# Side-chain preferences of a minibinder against a bacterial cupin

The surface covered by the binder is a patch of strands and adjoining loops on a bacterial cupin domain-containing protein. The binder, a helical chain of 71 residues, meets it mainly through its second, third and fourth helices and its C-terminus. All structures and binding effects described here are computed, and none is measured.

Target sequence: MKKVTFEEATVYEAPGHHDVVLRRFSGKDVTGAEKFWVGMSHFEPHGGAGWGYADNACEKVYYILEGQMTVKDATLKDVSKEEIDANLAKDPKYYEGHYWKLNVGDCFFMGPNEERYFENETDYAVKTLVIITYPGV

Starting binder: MEAFFRTLSGEELDDEFVYFYDEAMYYTRRGLSGSAEFDYYYENARIAIRVLLEKFPDFDIDIQRLISLRH

Folding the sequences together gives this model.
């Protein structure tokens, strides 16, 4: 059993992530965990993660601790924000299953090979708990 | 690039993965993660690690790069 404080967490970087601080609280490098790792992403206003996915056998959970995260899937890769907003104004369910606002207490699950785009569209911070499996779990 | 990667040893594939990952991070740190250059390096990093794990499932991967790539 091991306690990890905020100060002891490993700060790291990830491709496509901007205006964000990434911390790992549990994992092989921090706790010796072998099954999954746990971190927290602190997105500044208008920070984001870009497009990301994991090849095979990787499951991810994002749990919202603070703020509101905007999420879209790959079907919206070539759809502008203006078009998204216009269609949502006509029908709030227009992109159901492909576009989300994740609020505090919401849990977002991604299976293997699913692709997502994350952006903090707000003027406030977003904090997400991150849980991702290691290969071979 | 995938056909080329499939000709490589585990050590050579790991070198390719590290190269493409570190280049993708170079563009990320400069605020260029929306660029065609970033997309090229990011996609090839993902292809290299996929081929490596497919062909050599017990290979000792740099776990920190792998988990950051899968973020």
């Amino acid at each position: 059993m091991k306690k990890v404080t905020f100060e002891e967490a490993t700060v790291y970087e990830a491709p496509g992530h901007h205006d964000v601080v990434l911390r790992r609280f549990s994992g092989k490098d921090v706790t010796g965990a072998e099954k999954f790792w746990v971190g927290m992403s602190h997105f500044e206003p208008h920070g984001g993660a870009g497009w990301g996915y994991a090849d095979n056998a990787c499951e991810k959970v994002y749990y919202i601790l603070e703020g509101q995260m905007t999420v879209k899937d790959a079907t919206l890769k070539d759809v502008s924000k203006e078009e998204i907003d216009a269609n949502l104004a006509k029908d709030p369910k227009y992109y159901e299953g492909h576009y989300w606002k994740l609020n505090v207490g919401d849990c977002f699950f991604m299976g293997p090979n699913e692709e997502r785009y994350f952006e903090n569209e707000t003027d406030y911070a977003v904090k997400t708990l991150v849980i991702i499996t290691y290969p071979g779990v | 690039m995938e056909a080329f990667f499939r000709t490589l040893s585990g050590e050579e594939l790991d070198d390719e993965f590290v190269y493409f990952y570190d280049e993708a991070m170079y563009y990320t740190r400069r605020g260029l993660s929306g660029s065609a250059e970033f997309d090229y390096y990011y996609e090839n990093a993902r292809i290299a690690i996929r081929v490596l794990l497919e062909k050599f499932p017990d290979f000792d991967i740099d776990i920190q790069r792998l988990i950051s790539l899968r973020h």

Each step edits the current lead, the best design so far, and is judged against it.

Step 1. With lysine in place of Tyr21 and glutamine in place of Arg50, predicted binding falls sharply. The original residues rest against target Pro15 and Asp55, respectively. The variant cannot be placed reliably, so either loss may be responsible, and neither edit is kept.

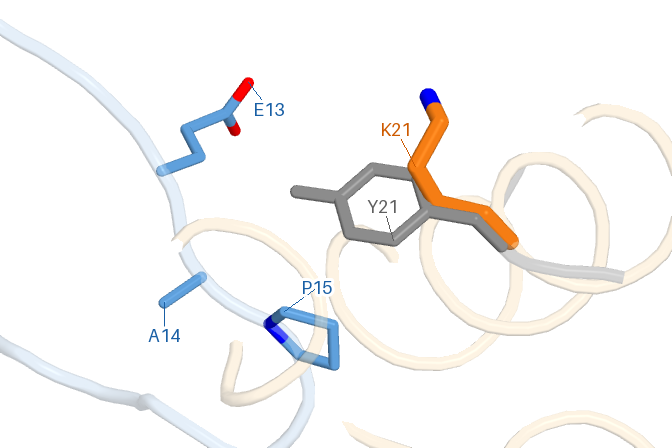
Lysine in place of Tyr21 near target Glu13, Ala14 and Pro15, with the old side chain gray, the new orange and the target blue. Throughout, dashed lines are the polar contacts of just the one model drawn; the text goes by what most predictions agree on, which may be fewer bonds.

Step 2. Tyrosine in place of Phe38, with glutamate in place of Gln64, gives tighter computed binding. Tyr38 keeps the ring's packing and adds a hydrogen bond to the backbone of target Gly16. On helix 4, Glu64 turns a glancing contact with target Arg24 into a salt bridge, despite the like charge of target Asp29 nearby. Both edits are carried forward.

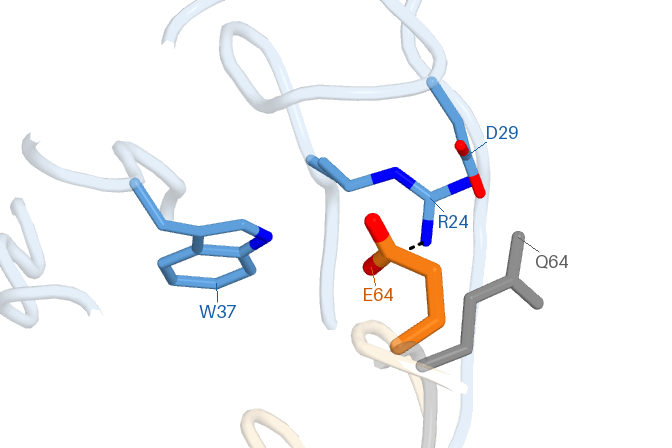
Glutamate in place of Gln64, with target Arg24, Asp29 and Trp37.

Step 3. The model indicates that glutamine in place of Leu69 greatly weakens the interface. Leu69 only grazes target Pro15, which hardly explains why the variant has no dependable pose. A polar group may be unwelcome on this face of helix 4, and leucine stays.

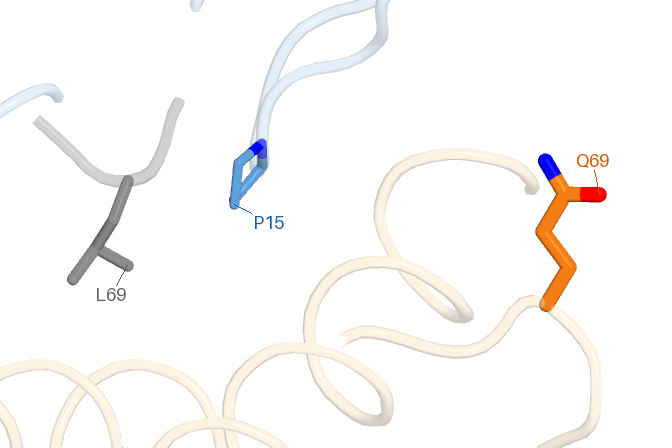
Glutamine in place of Leu69, with target Pro15.

Step 4. Leucine in place of Tyr42 and isoleucine in place of His71 do essentially nothing to predicted binding. Leu42 loses a hydrogen bond to the backbone of target Tyr53. The terminal Ile71 gives up those to target Tyr12 and His17 but still lies against both, and against target Trp37, Val130 and Ile132, suggesting that packing matters more here. Neither edit is adopted.

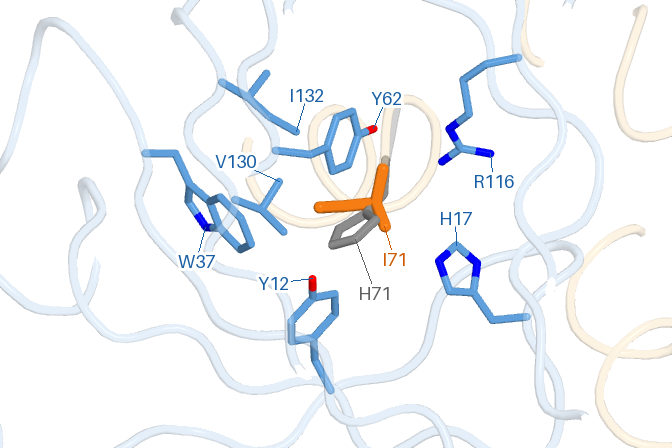
Isoleucine in place of His71, among target Tyr12, His17, Trp37 and Val130.

Step 5. If isoleucine is put in place of Arg46, predicted binding holds steady. Both side chains reach from helix 3 to target Tyr53, and isoleucine's added contact with target Ala54 brings no evident benefit. Arginine remains.

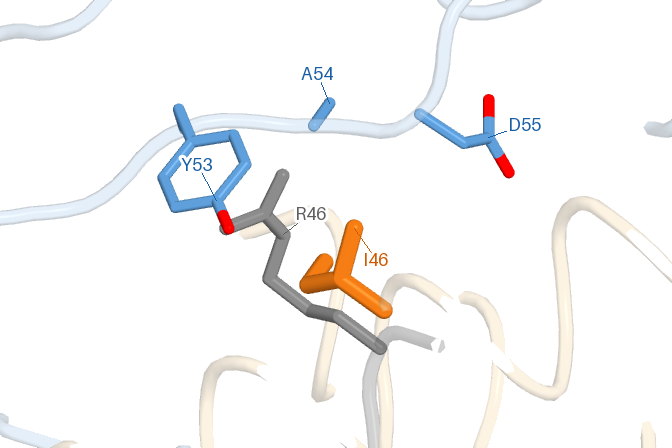
Isoleucine in place of Arg46, with target Tyr53, Ala54 and Asp55.

Step 6. For asparagine in place of Tyr21 and lysine in place of Arg29, computed binding is weaker, and both are discarded. In the current lead these helix 2 positions cover target Pro15 and form a salt bridge with target Glu13. Lysine preserves the charge, but without a trustworthy pose its shorter reach and the missing ring are both possible causes.

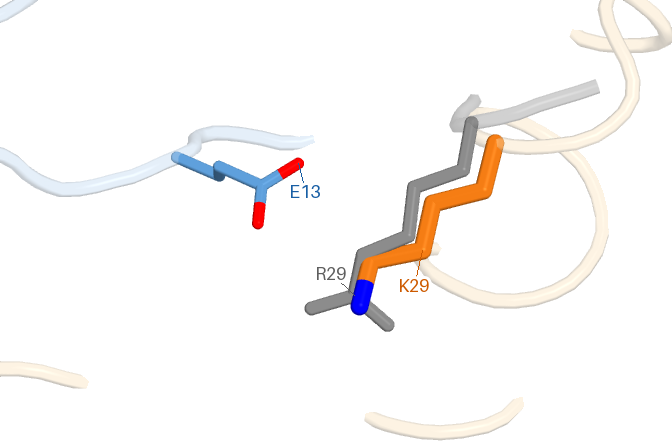
Lysine in place of Arg29, with target Glu13.

Step 7. Phenylalanine in place of Leu69 strengthens the modelled interface and is retained. The ring brushes target Tyr53 as well as Pro15, while binder Arg70 gains contact with target Ile132 and a hydrogen bond to the backbone of target Thr133. The benefit may therefore be indirect, arising from how helix 4 settles.

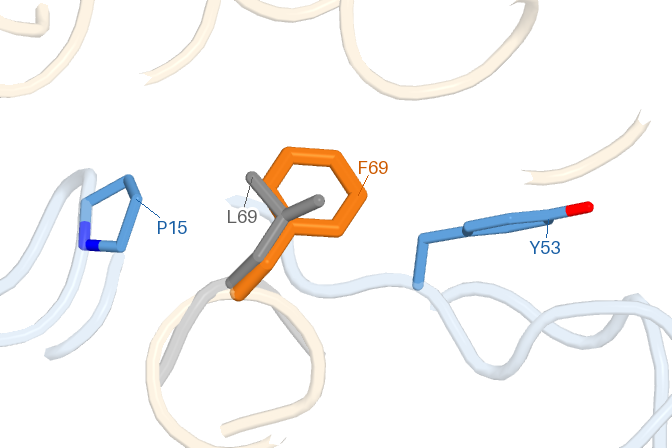
Phenylalanine in place of Leu69, with target Pro15 and Tyr53.

Step 8. The predicted effect of alanine in place of Thr28 and glutamine in place of Leu66 is to reduce binding severely. Alanine cannot reproduce threonine's hydrogen bond to the backbone of target Gly16, and glutamine is probably a poorer partner than leucine for target Pro135. No credible pose distinguishes these explanations, and the pair is dropped.

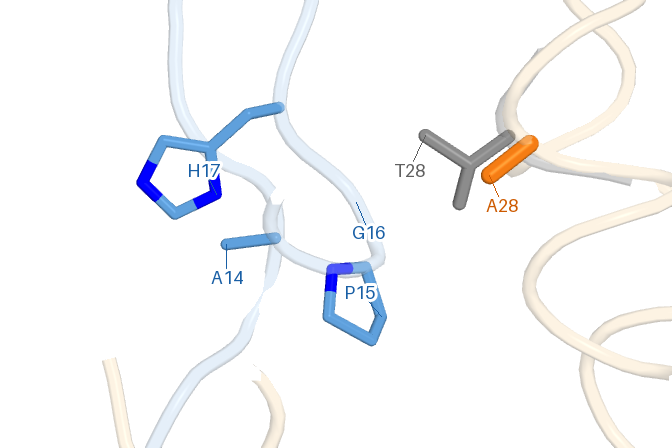
Alanine in place of Thr28, with target Ala14 through His17.

Step 9. With tryptophan in place of Met25, lysine in place of Arg46 and aspartate in place of Glu64, expected binding drops steeply. Met25 lies along target Glu13 to Pro15, where an indole may be too bulky. The other edits shorten the partners of target Tyr53 and Arg24. The variant's placement is uncertain, and all three are set aside.

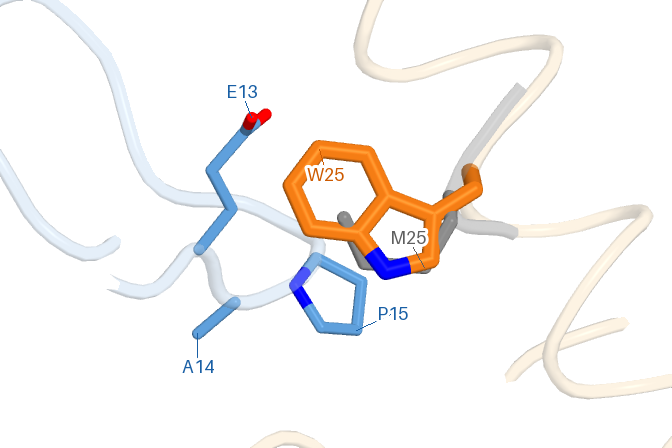
Tryptophan in place of Met25, with target Glu13, Ala14 and Pro15.

Step 10. Leucine in place of both Ser33 and Arg46, with tyrosine in place of His71, yields weaker computed binding. The leucines maintain contact with target Gly16 and Tyr53. Tyr71 occupies histidine's pocket and gains a hydrogen bond to target Ser41, but loses those to target Tyr12, His17 and Lys60. Since isoleucine tolerates the same losses, ring size or the accompanying edits may be at fault. None is kept.

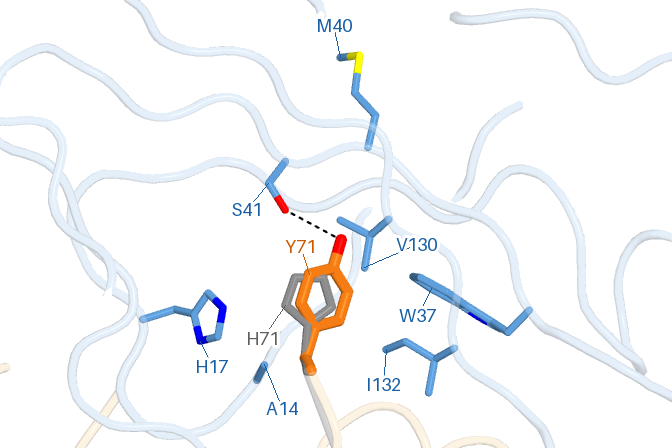
Tyrosine in place of His71, among target His17, Trp37, Ser41 and Val130.

Step 11. In the model, methionine in place of both Arg65 and Arg70 leaves the interface about as strong. Position 65 has no lasting target partner either way. Met70 trades a salt bridge with target Asp55 for packing and sheds hydrogen bonds to target Ala57 and Thr133, so these polar links appear dispensable. The current lead stands.

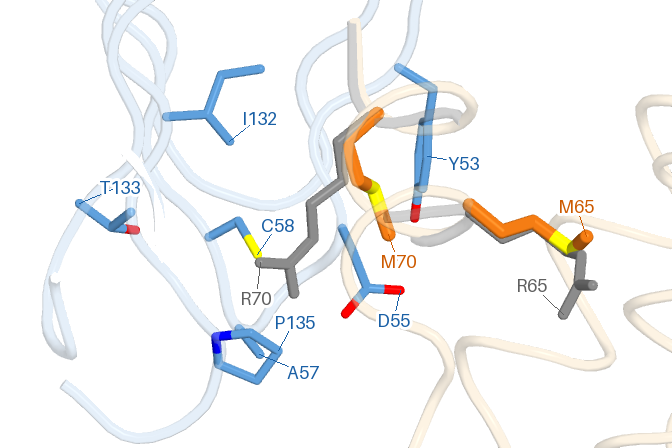
Methionine in place of Arg65 and Arg70, with target Asp55, Ala57, Cys58 and Thr133.

Step 12. Valine in place of Ala24, phenylalanine in place of Leu66 and methionine in place of Arg70 together improve predicted binding. Val24 newly reaches target Pro15, Phe66 takes over the contact with target Pro135, and Met70 lies against target Asp55 and Cys58. Aromatic rings often pair well with proline, which may contribute. All three edits enter the current lead.

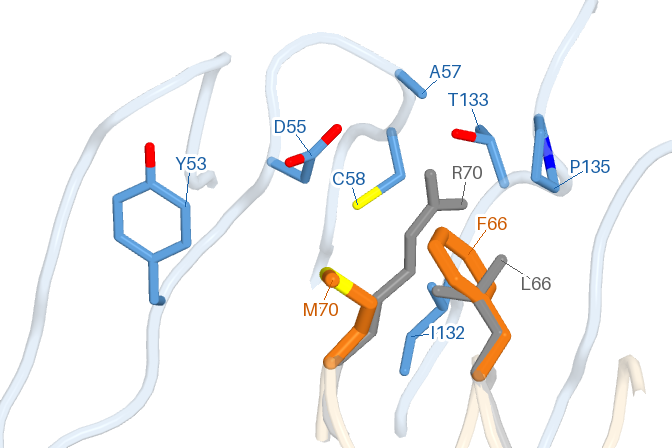
Methionine in place of Arg70 and phenylalanine in place of Leu66, with target Asp55, Cys58 and Pro135.

Step 13. If alanine returns in place of Val24 and phenylalanine in place of Tyr38, predicted binding barely moves. Ala24 largely withdraws from target Pro15, while Phe38 exchanges the hydrogen bond to target Gly16 for packing on both residues. This suggests that the earlier gains owe more to Glu64 and to Phe66, perhaps with Met70. Val24 and Tyr38 stay.

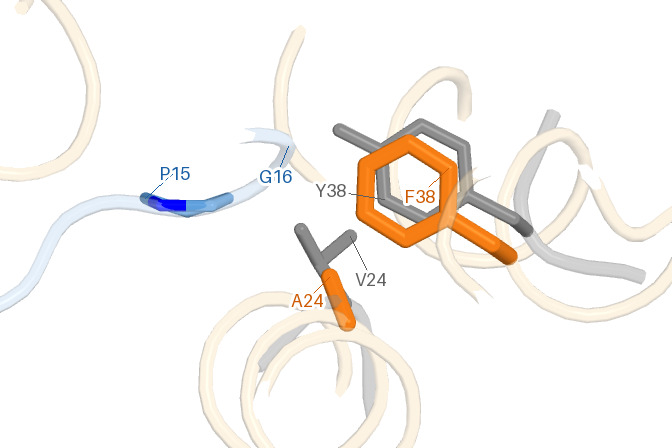
Phenylalanine in place of Tyr38 and alanine in place of Val24, with target Pro15 and Gly16.

Step 14. For isoleucine in place of Val51 and methionine in place of Arg65, computed binding is tighter, and both are adopted. Neither position steadily touches the target before or after, so direct contacts offer no explanation. A subtle repacking is plausible, because binder Arg46 gains a salt bridge with target Glu115, and binder Phe66 and Met70 reach target Asp55 and Ala54, respectively.

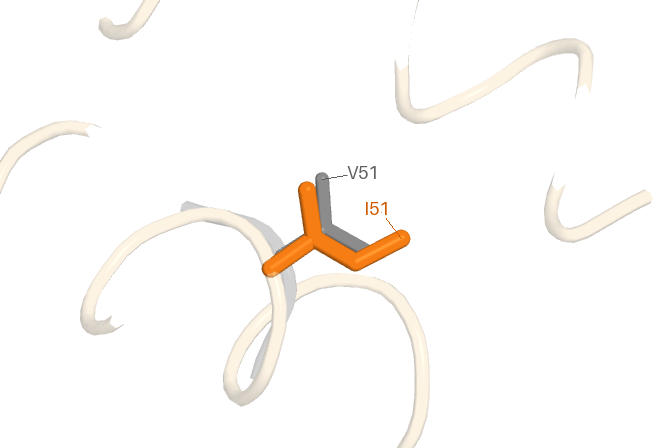
Isoleucine in place of Val51, with no target residue near enough to draw.

Step 15. The model finds that phenylalanine in place of Arg50, with glutamine in place of Phe69, weakens the interface. Phe50 sits more closely on target Asp55 and Asn56, but Gln69 surrenders the ring's packing on target Pro15 and Tyr53, and binder Arg46 loses its salt bridge. Step 3 makes glutamine the likelier cause. Both edits are rejected.

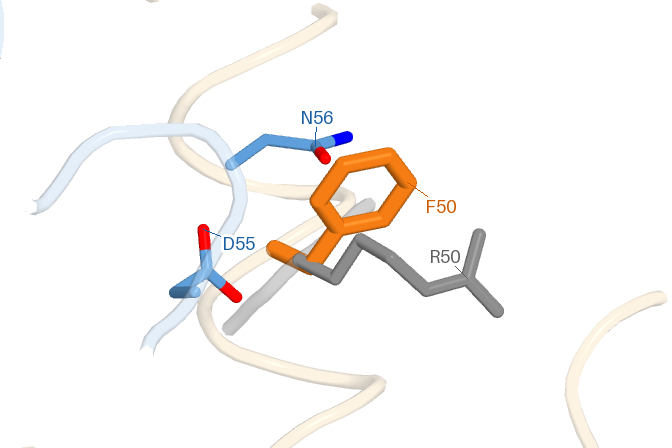
Phenylalanine in place of Arg50, with target Asp55 and Asn56.

Step 16. Leucine in place of Ile63 makes almost no difference to predicted binding. It holds target Lys28 and Tyr134 while releasing Pro135, so the exact branching seems unimportant. Isoleucine is retained.

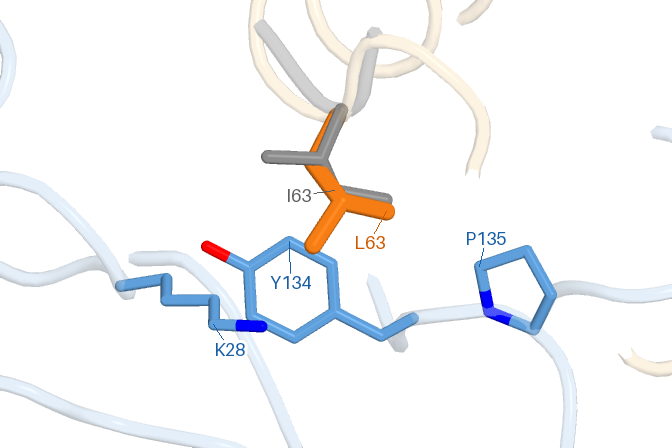
Leucine in place of Ile63, with target Lys28, Tyr134 and Pro135.

Step 17. With leucine in place of Arg46 and aspartate in place of Glu64, expected binding goes down. Asp64 still pairs with target Arg24, but Leu46 cannot bridge to target Glu115, and binder Phe69 loses its packing. Position 46 tolerates isoleucine before that bridge appears, so its charge may matter only now, although aspartate could also contribute. Neither edit is kept.

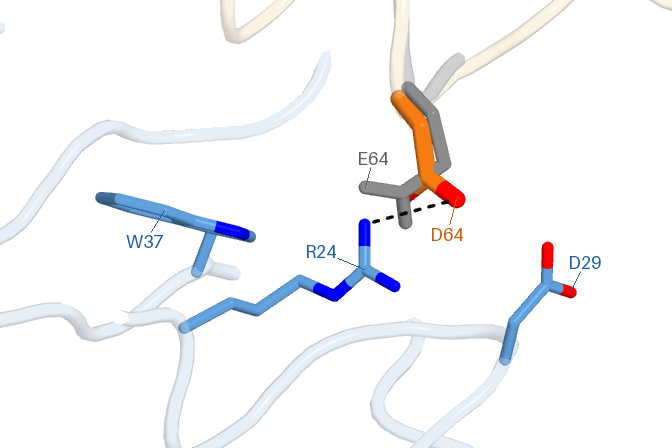
Aspartate in place of Glu64, with target Arg24, Asp29 and Trp37.

Step 18. Histidine in place of Arg29, with methionine in place of Phe66, gives far weaker computed binding. His29 touches target Glu13 without a salt bridge, and Met66 disengages from target Asp55 and Pro135. The binder shifts and its Thr28 and Tyr42 lose packing, perhaps because two separate anchors loosen together. The pair is discarded.

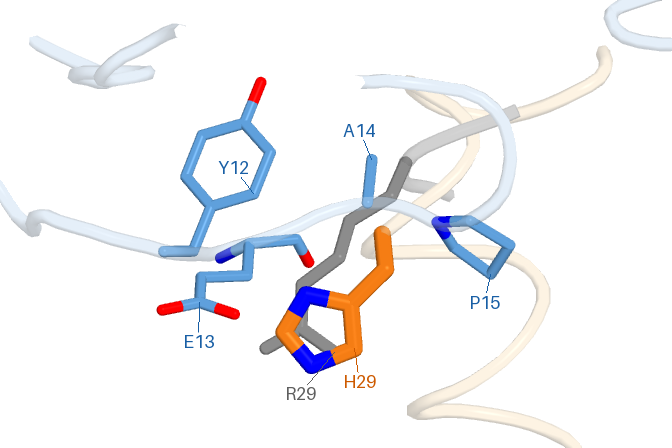
Histidine in place of Arg29, with target Tyr12 through Pro15.

The best design is that of step 14, which has a confidently modelled interface and is predicted to bind far better than the start. It carries Val24, Tyr38, Ile51, Glu64, Met65, Phe66, Phe69 and Met70.

Final binder: MEAFFRTLSGEELDDEFVYFYDEVMYYTRRGLSGSAEYDYYYENARIAIRILLEKFPDFDIDIEMFISFMH

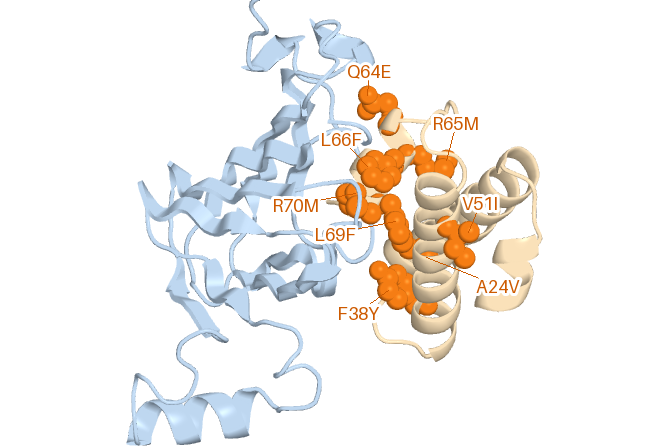
The final complex, with the target pale blue, the binder pale orange and the changed side chains as orange spheres.

The predictions favor a binder that surrounds target Pro15 with nonpolar surface, supplied here by Val24, Met25, Tyr42 and Phe69. They favor securing the same loop with a hydroxyl at binder position 28 for the backbone of target Gly16 and an arginine at 29 for target Glu13. Along helix 4 they prefer aliphatic residues at 63 and 67 against target Tyr134, an aromatic ring at 66 against target Pro135, and glutamate at 64 opposite target Arg24. Binder Arg46 adds a salt bridge to target Glu115, and a medium-sized terminal residue fills the pocket lined by target Tyr12, His17 and Trp37.

Binder positions 24, 38, 42, 63 and 70 appear to tolerate some variation. The clearest edit to avoid is glutamine at 69. Small or charged replacements for Tyr21, loss of Thr28 or Arg29, tryptophan at 25, aspartate at 64, glutamine or methionine at 66 and tyrosine at 71 also look unfavorable, although each is assessed only alongside other edits.